Side-chain swaps in a minibinder against elongation factor P

The target is elongation factor P from the Microgenomates group, possibly a single domain of it: MGQSMILVNDLRSGTAFFDNGQAWVVIKFEAIKMGRGSSTIKVKVRNLKTGAIIEKSFINAEKVEEANTTKRPLQFLYRQDETLFFMDPRTFEQLSLPLQLVDEQAKYLREGNTVIVVFLEENDQTIPLSIELPMKMEFTVAETDPGVKGDSAVNIYKSAKLDNGMSVKVPLFISGGDKVVIDTRTGEYTSRA

The starting binder has 63 residues: DRTVLEFLQQQIVDLIARIERVAAEAKRTGMKRVIQEVKEDIAGYPRLLQFYEQYVEVLKAKQ

Predicted starting complex, target first:
């Protein structure tokens, strides 16, 4: 038996696997219980060749072949058109990735920052699959309204626009020019930096 | 904020400094591992320079 099989219930965000002769990466895992002793497992996945994002459903006891992956820390240098350019900080080898591969994560990329790039290792090929961002990253508040106290007792947050262009809710004491820590998984304010 | 060129320039400076340090260690110790490290660092220099030159061309195309 030369296959590496994994229970679908063990799929996690970032797990790569084969199904119907195609390679997929899990974006989001979800389990749905269907009663006693059985459930349908739903996962949001990306096709590694085409980039298509779909939902797959499995029976809880199913197994799929796990794909062999590796992770490399690479430095993001710059974007040109729909291409992102990275450099290996140890070897200085160049890697380019299509913008589609990172999708919504692209707004967190800052020149010079290191991110983890996940690769599929198959046969003699190494194919980029996804990136993993640091869980927390610092951004500077580009603009925000003055904090006005005296509104309803439940309004303790306000909207702020960060230097990467995203909008987040921040506490009223945050001012323009402040550095804030953002959770890159949720897009939410964590703390002052 | 640092520009991409400033970042690449700093990487070049850091690499040159590392090559100098590791080469001195290789001369002092003669260890095969350290000599191999120097060779790998030296091999990285033309890649980094190429990346710098490529980015200069990107900037020219934007102007």
């Amino acid at each position: 038996m030369g296959q590496s099989m994994i229970l679908v219930n063990d799929l996690r965000s970032g797990t790569a696997f084969f199904d119907n002769g195609q390679a997929w990466v899990v974006i989001k895992f979800e389990a749905i219980k269907m009663g006693r002793g059985s459930s349908t497992i739903k996962v949001k996945v990306r096709n590694l060749k085409t980039g298509a994002i779909i939902e797959k459903s499995f029976i809880n006891a199913e197994k799929v072949e796990e794909a062999n992956t590796t992770k490399r820390p690479l430095q993001f240098l710059y974007r040109q058109d729909e291409t992102l350019f990275f450099m290996d900080p140890r070897t200085f080898e160049q890697l380019s990735l299509p913008l589609q591969l990172v999708d919504e994560q692209a707004k967190y990329l800052r020149e010079g920052n290191t991110v983890i790039v996940v690769f599929l290792e198959e046969n003699d090929q190494t194919i980029p699959l996804s990136i993993e961002l640091p869980m927390k990253m610092e951004f500077t508040v580009a603009e925000t309204d003055p904090g006005v106290k005296g509104d309803s007792a439940v309004n303790i947050y306000k909207s702020a626009k960060l230097d990467n262009g995203m909008s987040v809710k921040v506490p009223l004491f945050i001012s323009g020019g402040d550095k804030v820590v953002i959770d890159t998984r949720t897009g939410e304010y964590t703390s002052r930096a | 904020d640092r520009t991409v060129l400033e970042f690449l320039q700093q990487q070049i400076v850091d690499l040159i400094a590392r090559i100098e340090r590791v080469a001195a260690e290789a001369k002092r110790t003669g260890m095969k591992r350290v000599i191999q490290e120097v060779k790998e660092d030296i091999a990285g220099y033309p890649r980094l320079l190429q990346f710098y030159e490529q980015y200069v061309e990107v900037l020219k195309a934007k102007q």

The site consists of target strands and loops. Its hydrophobic and aromatic residues, Leu77, Tyr78, Met87 and Phe92, lie alongside polar Gln75, Glu93, Gln94 and Glu111, and the binder meets them with two helices. All structures and binding outcomes here are computed predictions, and none comes from an assay. Each variant is compared with the parent sequence, the best design up to that point.

V4L lengthens binder Val4, which sits in helix 1 against target Tyr78 and Glu111. The swap is predicted to be deleterious. No reliable bound arrangement emerges, so the new contacts are unknown, but leucine may fit this spot less neatly than the compact valine.

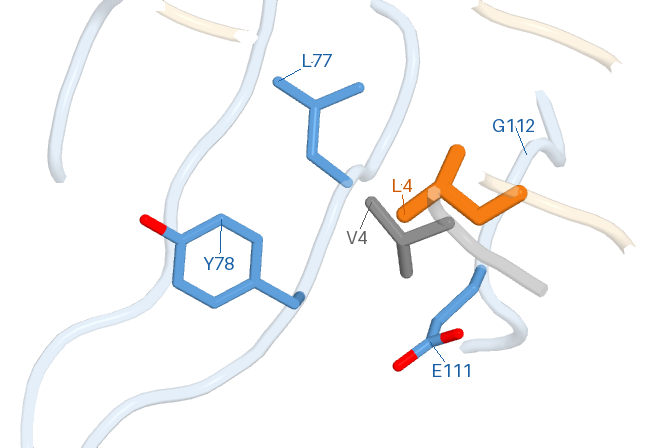
V4L, with the old side chain gray, the new one orange, and target Leu77, Tyr78, Glu111 and Gly112 blue. Throughout, dashed lines are the polar contacts of just the one model drawn; only those that persist from model to model count as bonds in the text.

R18D/F51K alters both binder helices. Arg18 in helix 1 grazes target Arg90, while Phe51 in helix 2 rests on target Leu77, Phe86, Met87 and Gln94. The result is a large predicted loss, with no dependable model of the complex. Burying lysine's charge among hydrophobic groups is a plausible cost, though the two swaps cannot be separated.

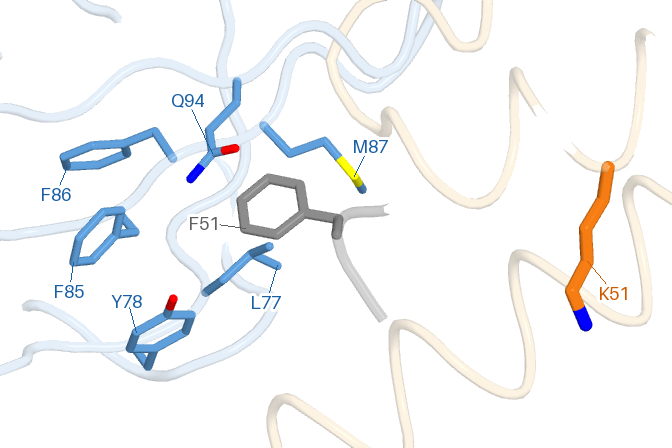
F51K, laid onto the parent's pose, near target Leu77, Phe86, Met87 and Gln94.

F7S removes the ring of binder Phe7, which reaches from helix 1 to target Gln75, Leu77 and Gly112. This variant is far inferior by the score and cannot be placed with confidence. Small, polar serine probably leaves too little nonpolar surface here.

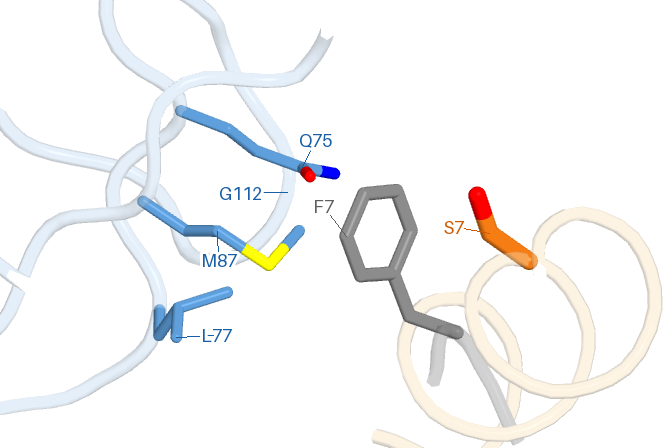
F7S beside target Gln75, Leu77, Met87 and Gly112.

R47V replaces binder Arg47 in helix 2, which hydrogen-bonds to the backbone of target Thr91 and lies along Phe92 and Glu93. A predicted loss follows, and the binding geometry is uncertain. Valine has neither arginine's reach nor a side-chain hydrogen-bond donor, which may explain it.

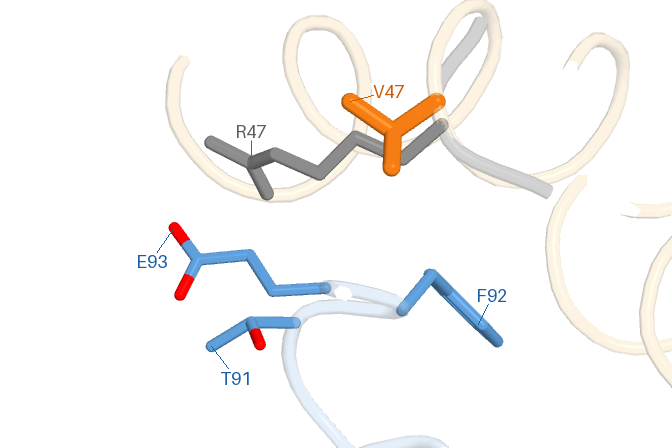
R47V beside target Thr91, Phe92 and Glu93.

F7W/F51L changes both binder phenylalanines that contact target Leu77, enlarging one and shrinking the other. It is inferior by the score and yields no trustworthy pose. Both positions stay hydrophobic, which suggests that shape matters too, although either swap could be responsible.

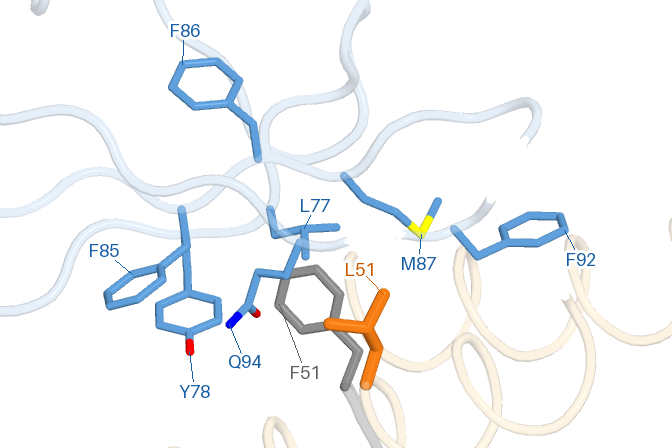
F51L among target residues including Leu77, Met87, Phe92 and Gln94.

V4L/Q54E revisits the binder valine next to target Tyr78 and Glu111, and puts an acid at Gln54, a helix 2 residue that just brushes target Gln94. The pair is predicted to be deleterious, with its contacts unresolved. V4L is already a loss alone, so little can be inferred about the glutamate.

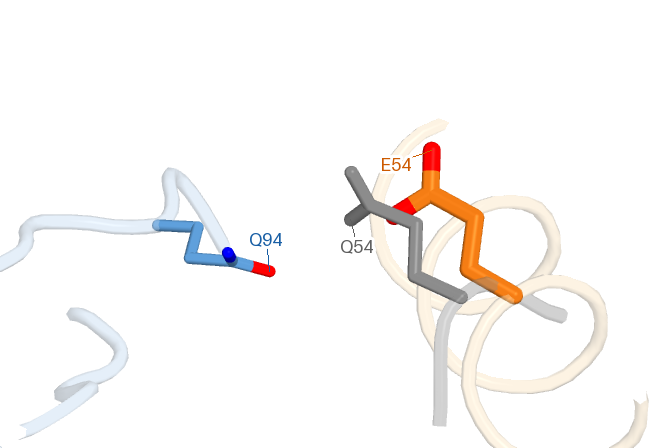
Q54E beside target Gln94.

L15Y puts an aromatic ring where binder Leu15, in helix 1, leans on target Phe92. The predicted loss is large, and no convincing complex forms in the model. Aromatic rings can stack, but tyrosine may be too bulky here, or its hydroxyl may lack a partner.

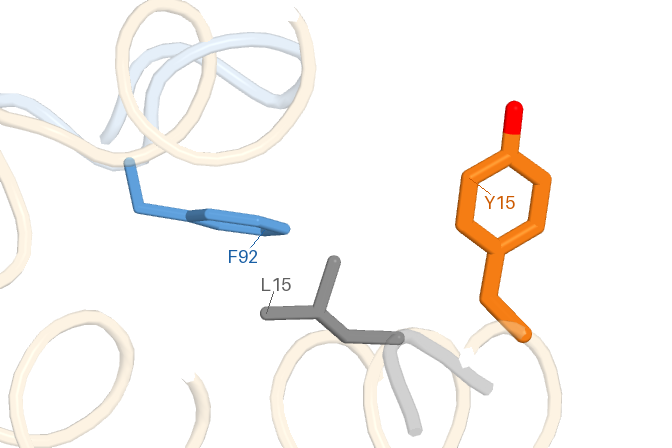
L15Y, overlaid on the parent's pose, with target Phe92.

G44M adds a side chain at binder Gly44, where helix 2 skims target Thr91 and Phe92. By the score it is inferior. Its placement is uncertain, but glycine may be what lets the helix approach this part of the target closely.

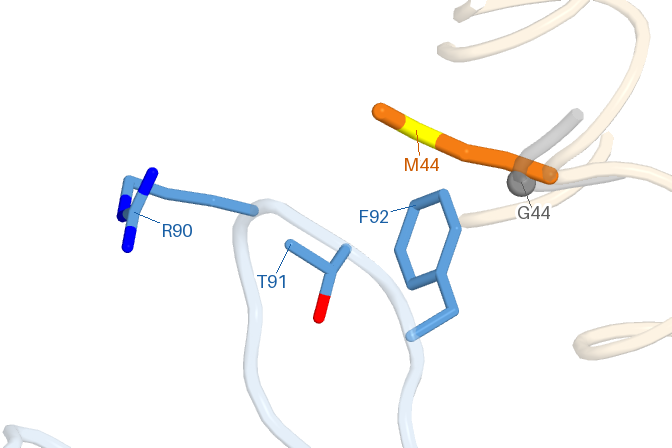
G44M near target Arg90, Thr91 and Phe92.

F7I/F51T puts smaller, beta-branched residues in place of binder Phe7, on target Gln75, Leu77 and Gly112, and binder Phe51, on the patch around target Met87. This is a large predicted gain, and the variant becomes the parent sequence. Ile7 makes only glancing contact with target Gln75 and Gly112, while Thr51 still meets Leu77 and Met87 and hydrogen-bonds to Gln94.

Elsewhere, binder Gln11, Gln54 and Tyr55 gain hydrogen bonds to target Gln75, Gln94 and Glu111, respectively. Binder Val4 loses target Tyr78, and binder Val58 loses target Gln80. Removing the rings may let the helices settle where their polar groups find partners, but neither swap can be credited alone.

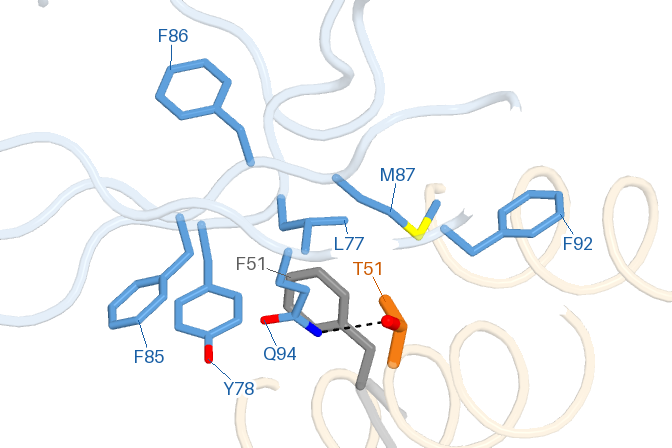
F51T among target residues including Leu77, Met87, Phe92 and Gln94.

V58L extends binder Val58, a helix 2 contact for target Tyr78. The swap is predicted to be neutral and is not kept. Leucine also rests on Tyr78, while binder Tyr55 loses its packing against target Glu111. Either aliphatic residue seems to serve.

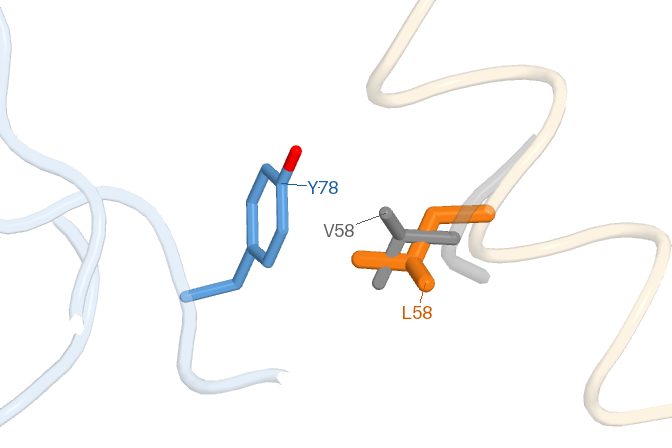
V58L beside target Tyr78.

R47N/L48W alters neighbors in helix 2. Binder Arg47 now has a salt bridge to target Glu93 as well as its bond to Thr91, and binder Leu48 covers target Met87 and Phe92. The variant is far inferior by the score, without a reliable pose. Asparagine cannot supply the charge and tryptophan may crowd the patch, so either could contribute.

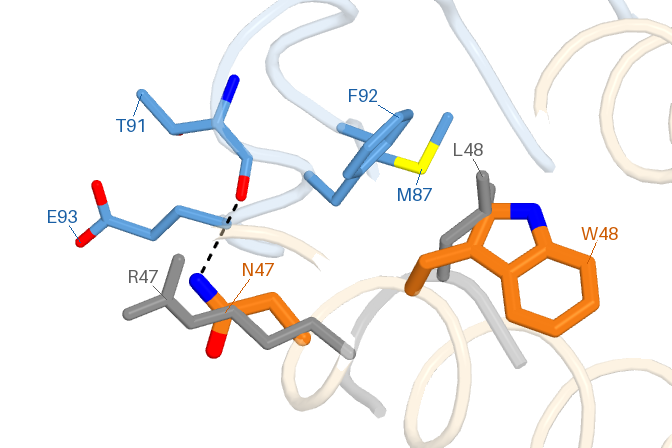
R47N/L48W with target Met87, Thr91, Phe92 and Glu93.

Q11N/R47G shortens binder Gln11, the helix 1 hydrogen-bond partner of target Gln75, and removes the arginine side chain that spans target Thr91 to Glu93. It is predicted to be strongly deleterious. The new contacts are undetermined, but both swaps sacrifice reach, and glycine may also loosen helix 2.

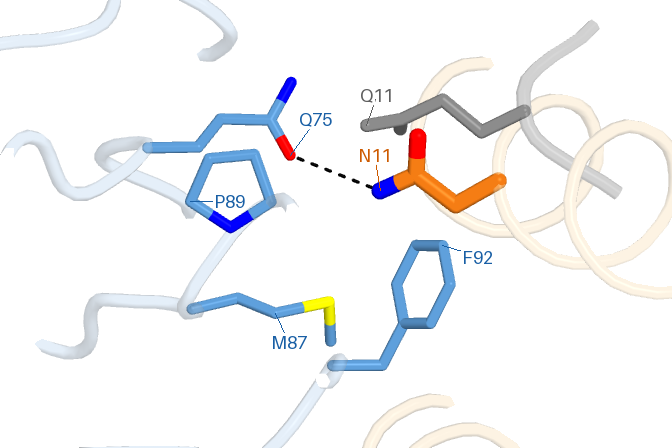
Q11N near target Gln75, Met87, Pro89 and Phe92.

V4K brings a positive charge to binder Val4, which now touches target Glu111 and Gly112. A large predicted loss results, with no well-defined complex. A nearby glutamate does not guarantee a useful salt bridge, and as with leucine, the longer side chain may simply not fit.

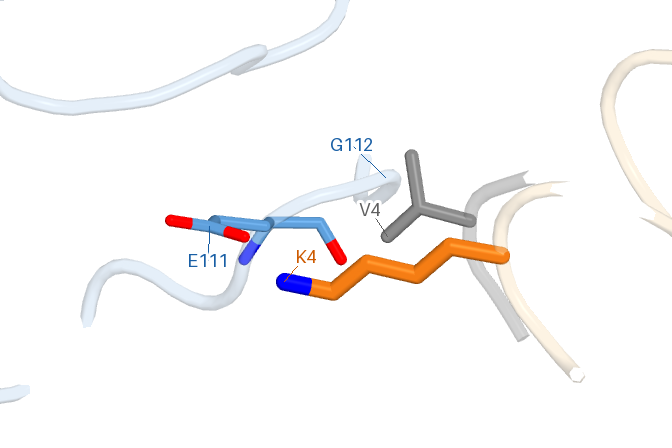
V4K, laid onto the parent's pose, with target Glu111 and Gly112.

G44F/Y55H changes binder Gly44, close to target Thr91 and Phe92, and binder Tyr55, which lies in helix 2 against target Tyr78 and Glu111 and hydrogen-bonds to the latter. By the score this variant is far inferior. Phe44 does press against Thr91 and Phe92, but His55 keeps only Tyr78, and binder Arg47 loses its packing and salt bridge with target Glu93. The added nonpolar contact apparently cannot repay the lost polar ones.

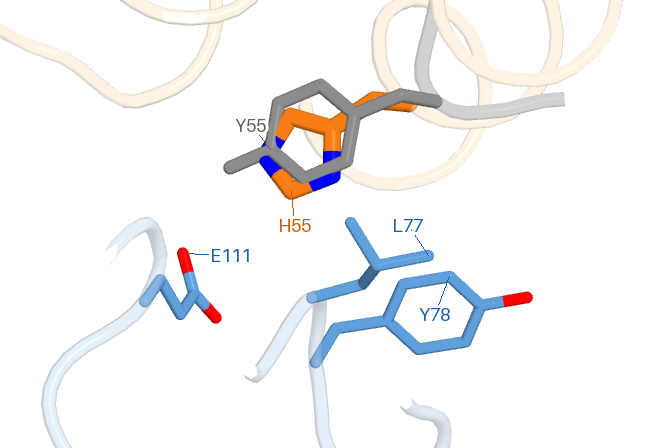
Y55H beside target Leu77, Tyr78 and Glu111.

K62R exchanges one basic residue for another near the end of helix 2, where binder Lys62 forms a salt bridge with target Glu111. The variant is superior by the score and becomes the parent sequence. Arg62 makes the same bridge, so the contacts do not explain the gain, though its broad guanidinium group may meet the carboxylate more favorably.

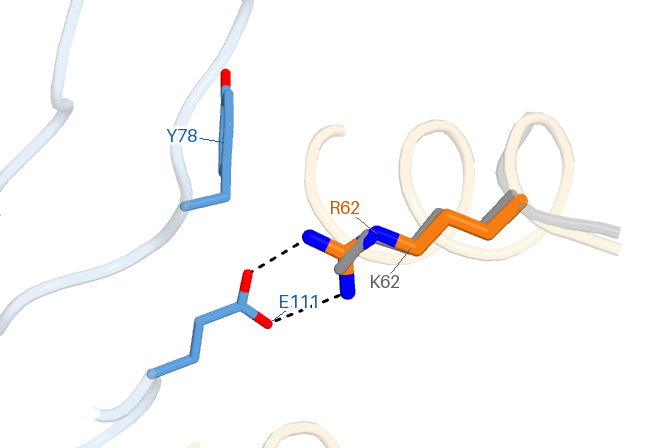
K62R near target Tyr78 and Glu111.

R2M replaces binder Arg2, a loop residue with no consistent contact with the target. The swap is predicted to be neutral, and the parent sequence stands. Methionine finds no lasting partner either, as expected for a position outside the interface.

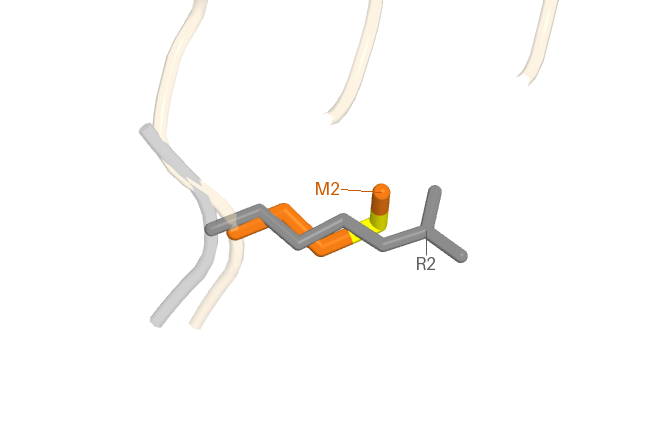
R2M, with no target residue close enough to be drawn.

L8D places an acid in helix 1 at binder Leu8, which in this parent only grazes target Met87. The predicted loss is large, and the binder cannot be positioned reliably. Light contact need not mean tolerance: aspartate may be costly beside a hydrophobic surface, or may destabilize the helix.

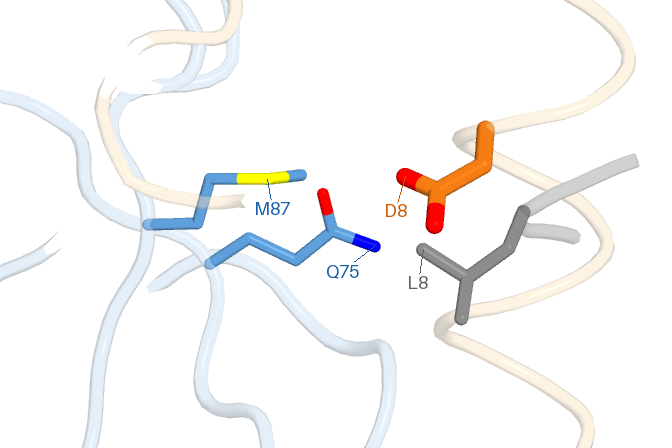
L8D, overlaid on the parent's pose, near target Gln75 and Met87.

V4G/R18L strips the side chain from binder Val4, against target Glu111, and removes the charge of binder Arg18, which brushes target Arg90 and Phe92. The combination is predicted to be strongly deleterious and leaves the pose unresolved. Lost packing and a more flexible helix at position 4 are plausible causes, but R18L may share the cost.

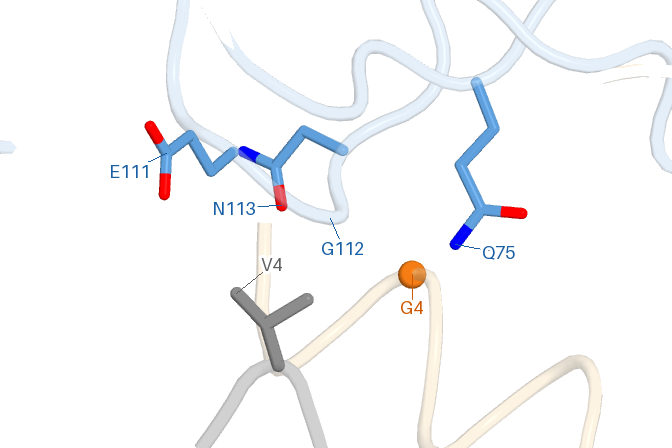
V4G, laid onto the parent's pose, near target Gln75, Glu111, Gly112 and Asn113.

The best design of the series carries F7I/F51T/K62R, is far superior to the start by the score, and has a confidently predicted interface: DRTVLEILQQQIVDLIARIERVAAEAKRTGMKRVIQEVKEDIAGYPRLLQTYEQYVEVLKARQ

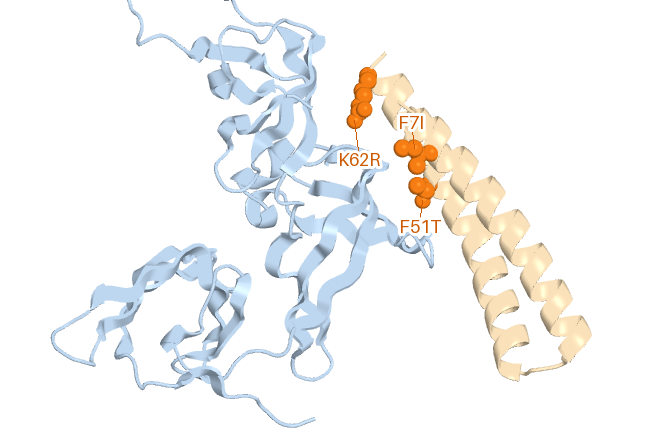
The whole final complex, with the target pale blue, the binder pale orange, and the side chains that differ from the start as orange spheres.

Against this target, the predictions favor modestly sized side chains over the hydrophobic patch: binder Leu15 and Leu48 on target Phe92, and binder Leu48 and Thr51 on Met87, with Thr51 also on Leu77. Isoleucine at 7 and threonine at 51 are favored as a pair over two phenylalanines. Valine is preferred at binder position 4, while position 58 accepts valine or leucine against target Tyr78.

Around that patch, they favor polar groups that reach their partners. Binder Gln11 pairs with target Gln75, binder Thr51 and Gln54 with Gln94, and binder Arg47 with Glu93 and the Thr91 backbone. Target Glu111 takes binder Tyr55 and Arg62, with arginine preferred to lysine. Single swaps in the binder argue against leucine or lysine at 4, serine at 7, aspartate at 8, tyrosine at 15, methionine at 44 and valine at 47. Paired swaps suggest, less firmly, avoiding a charge at 51, extra bulk at 48, and shorter side chains at 11 and 55.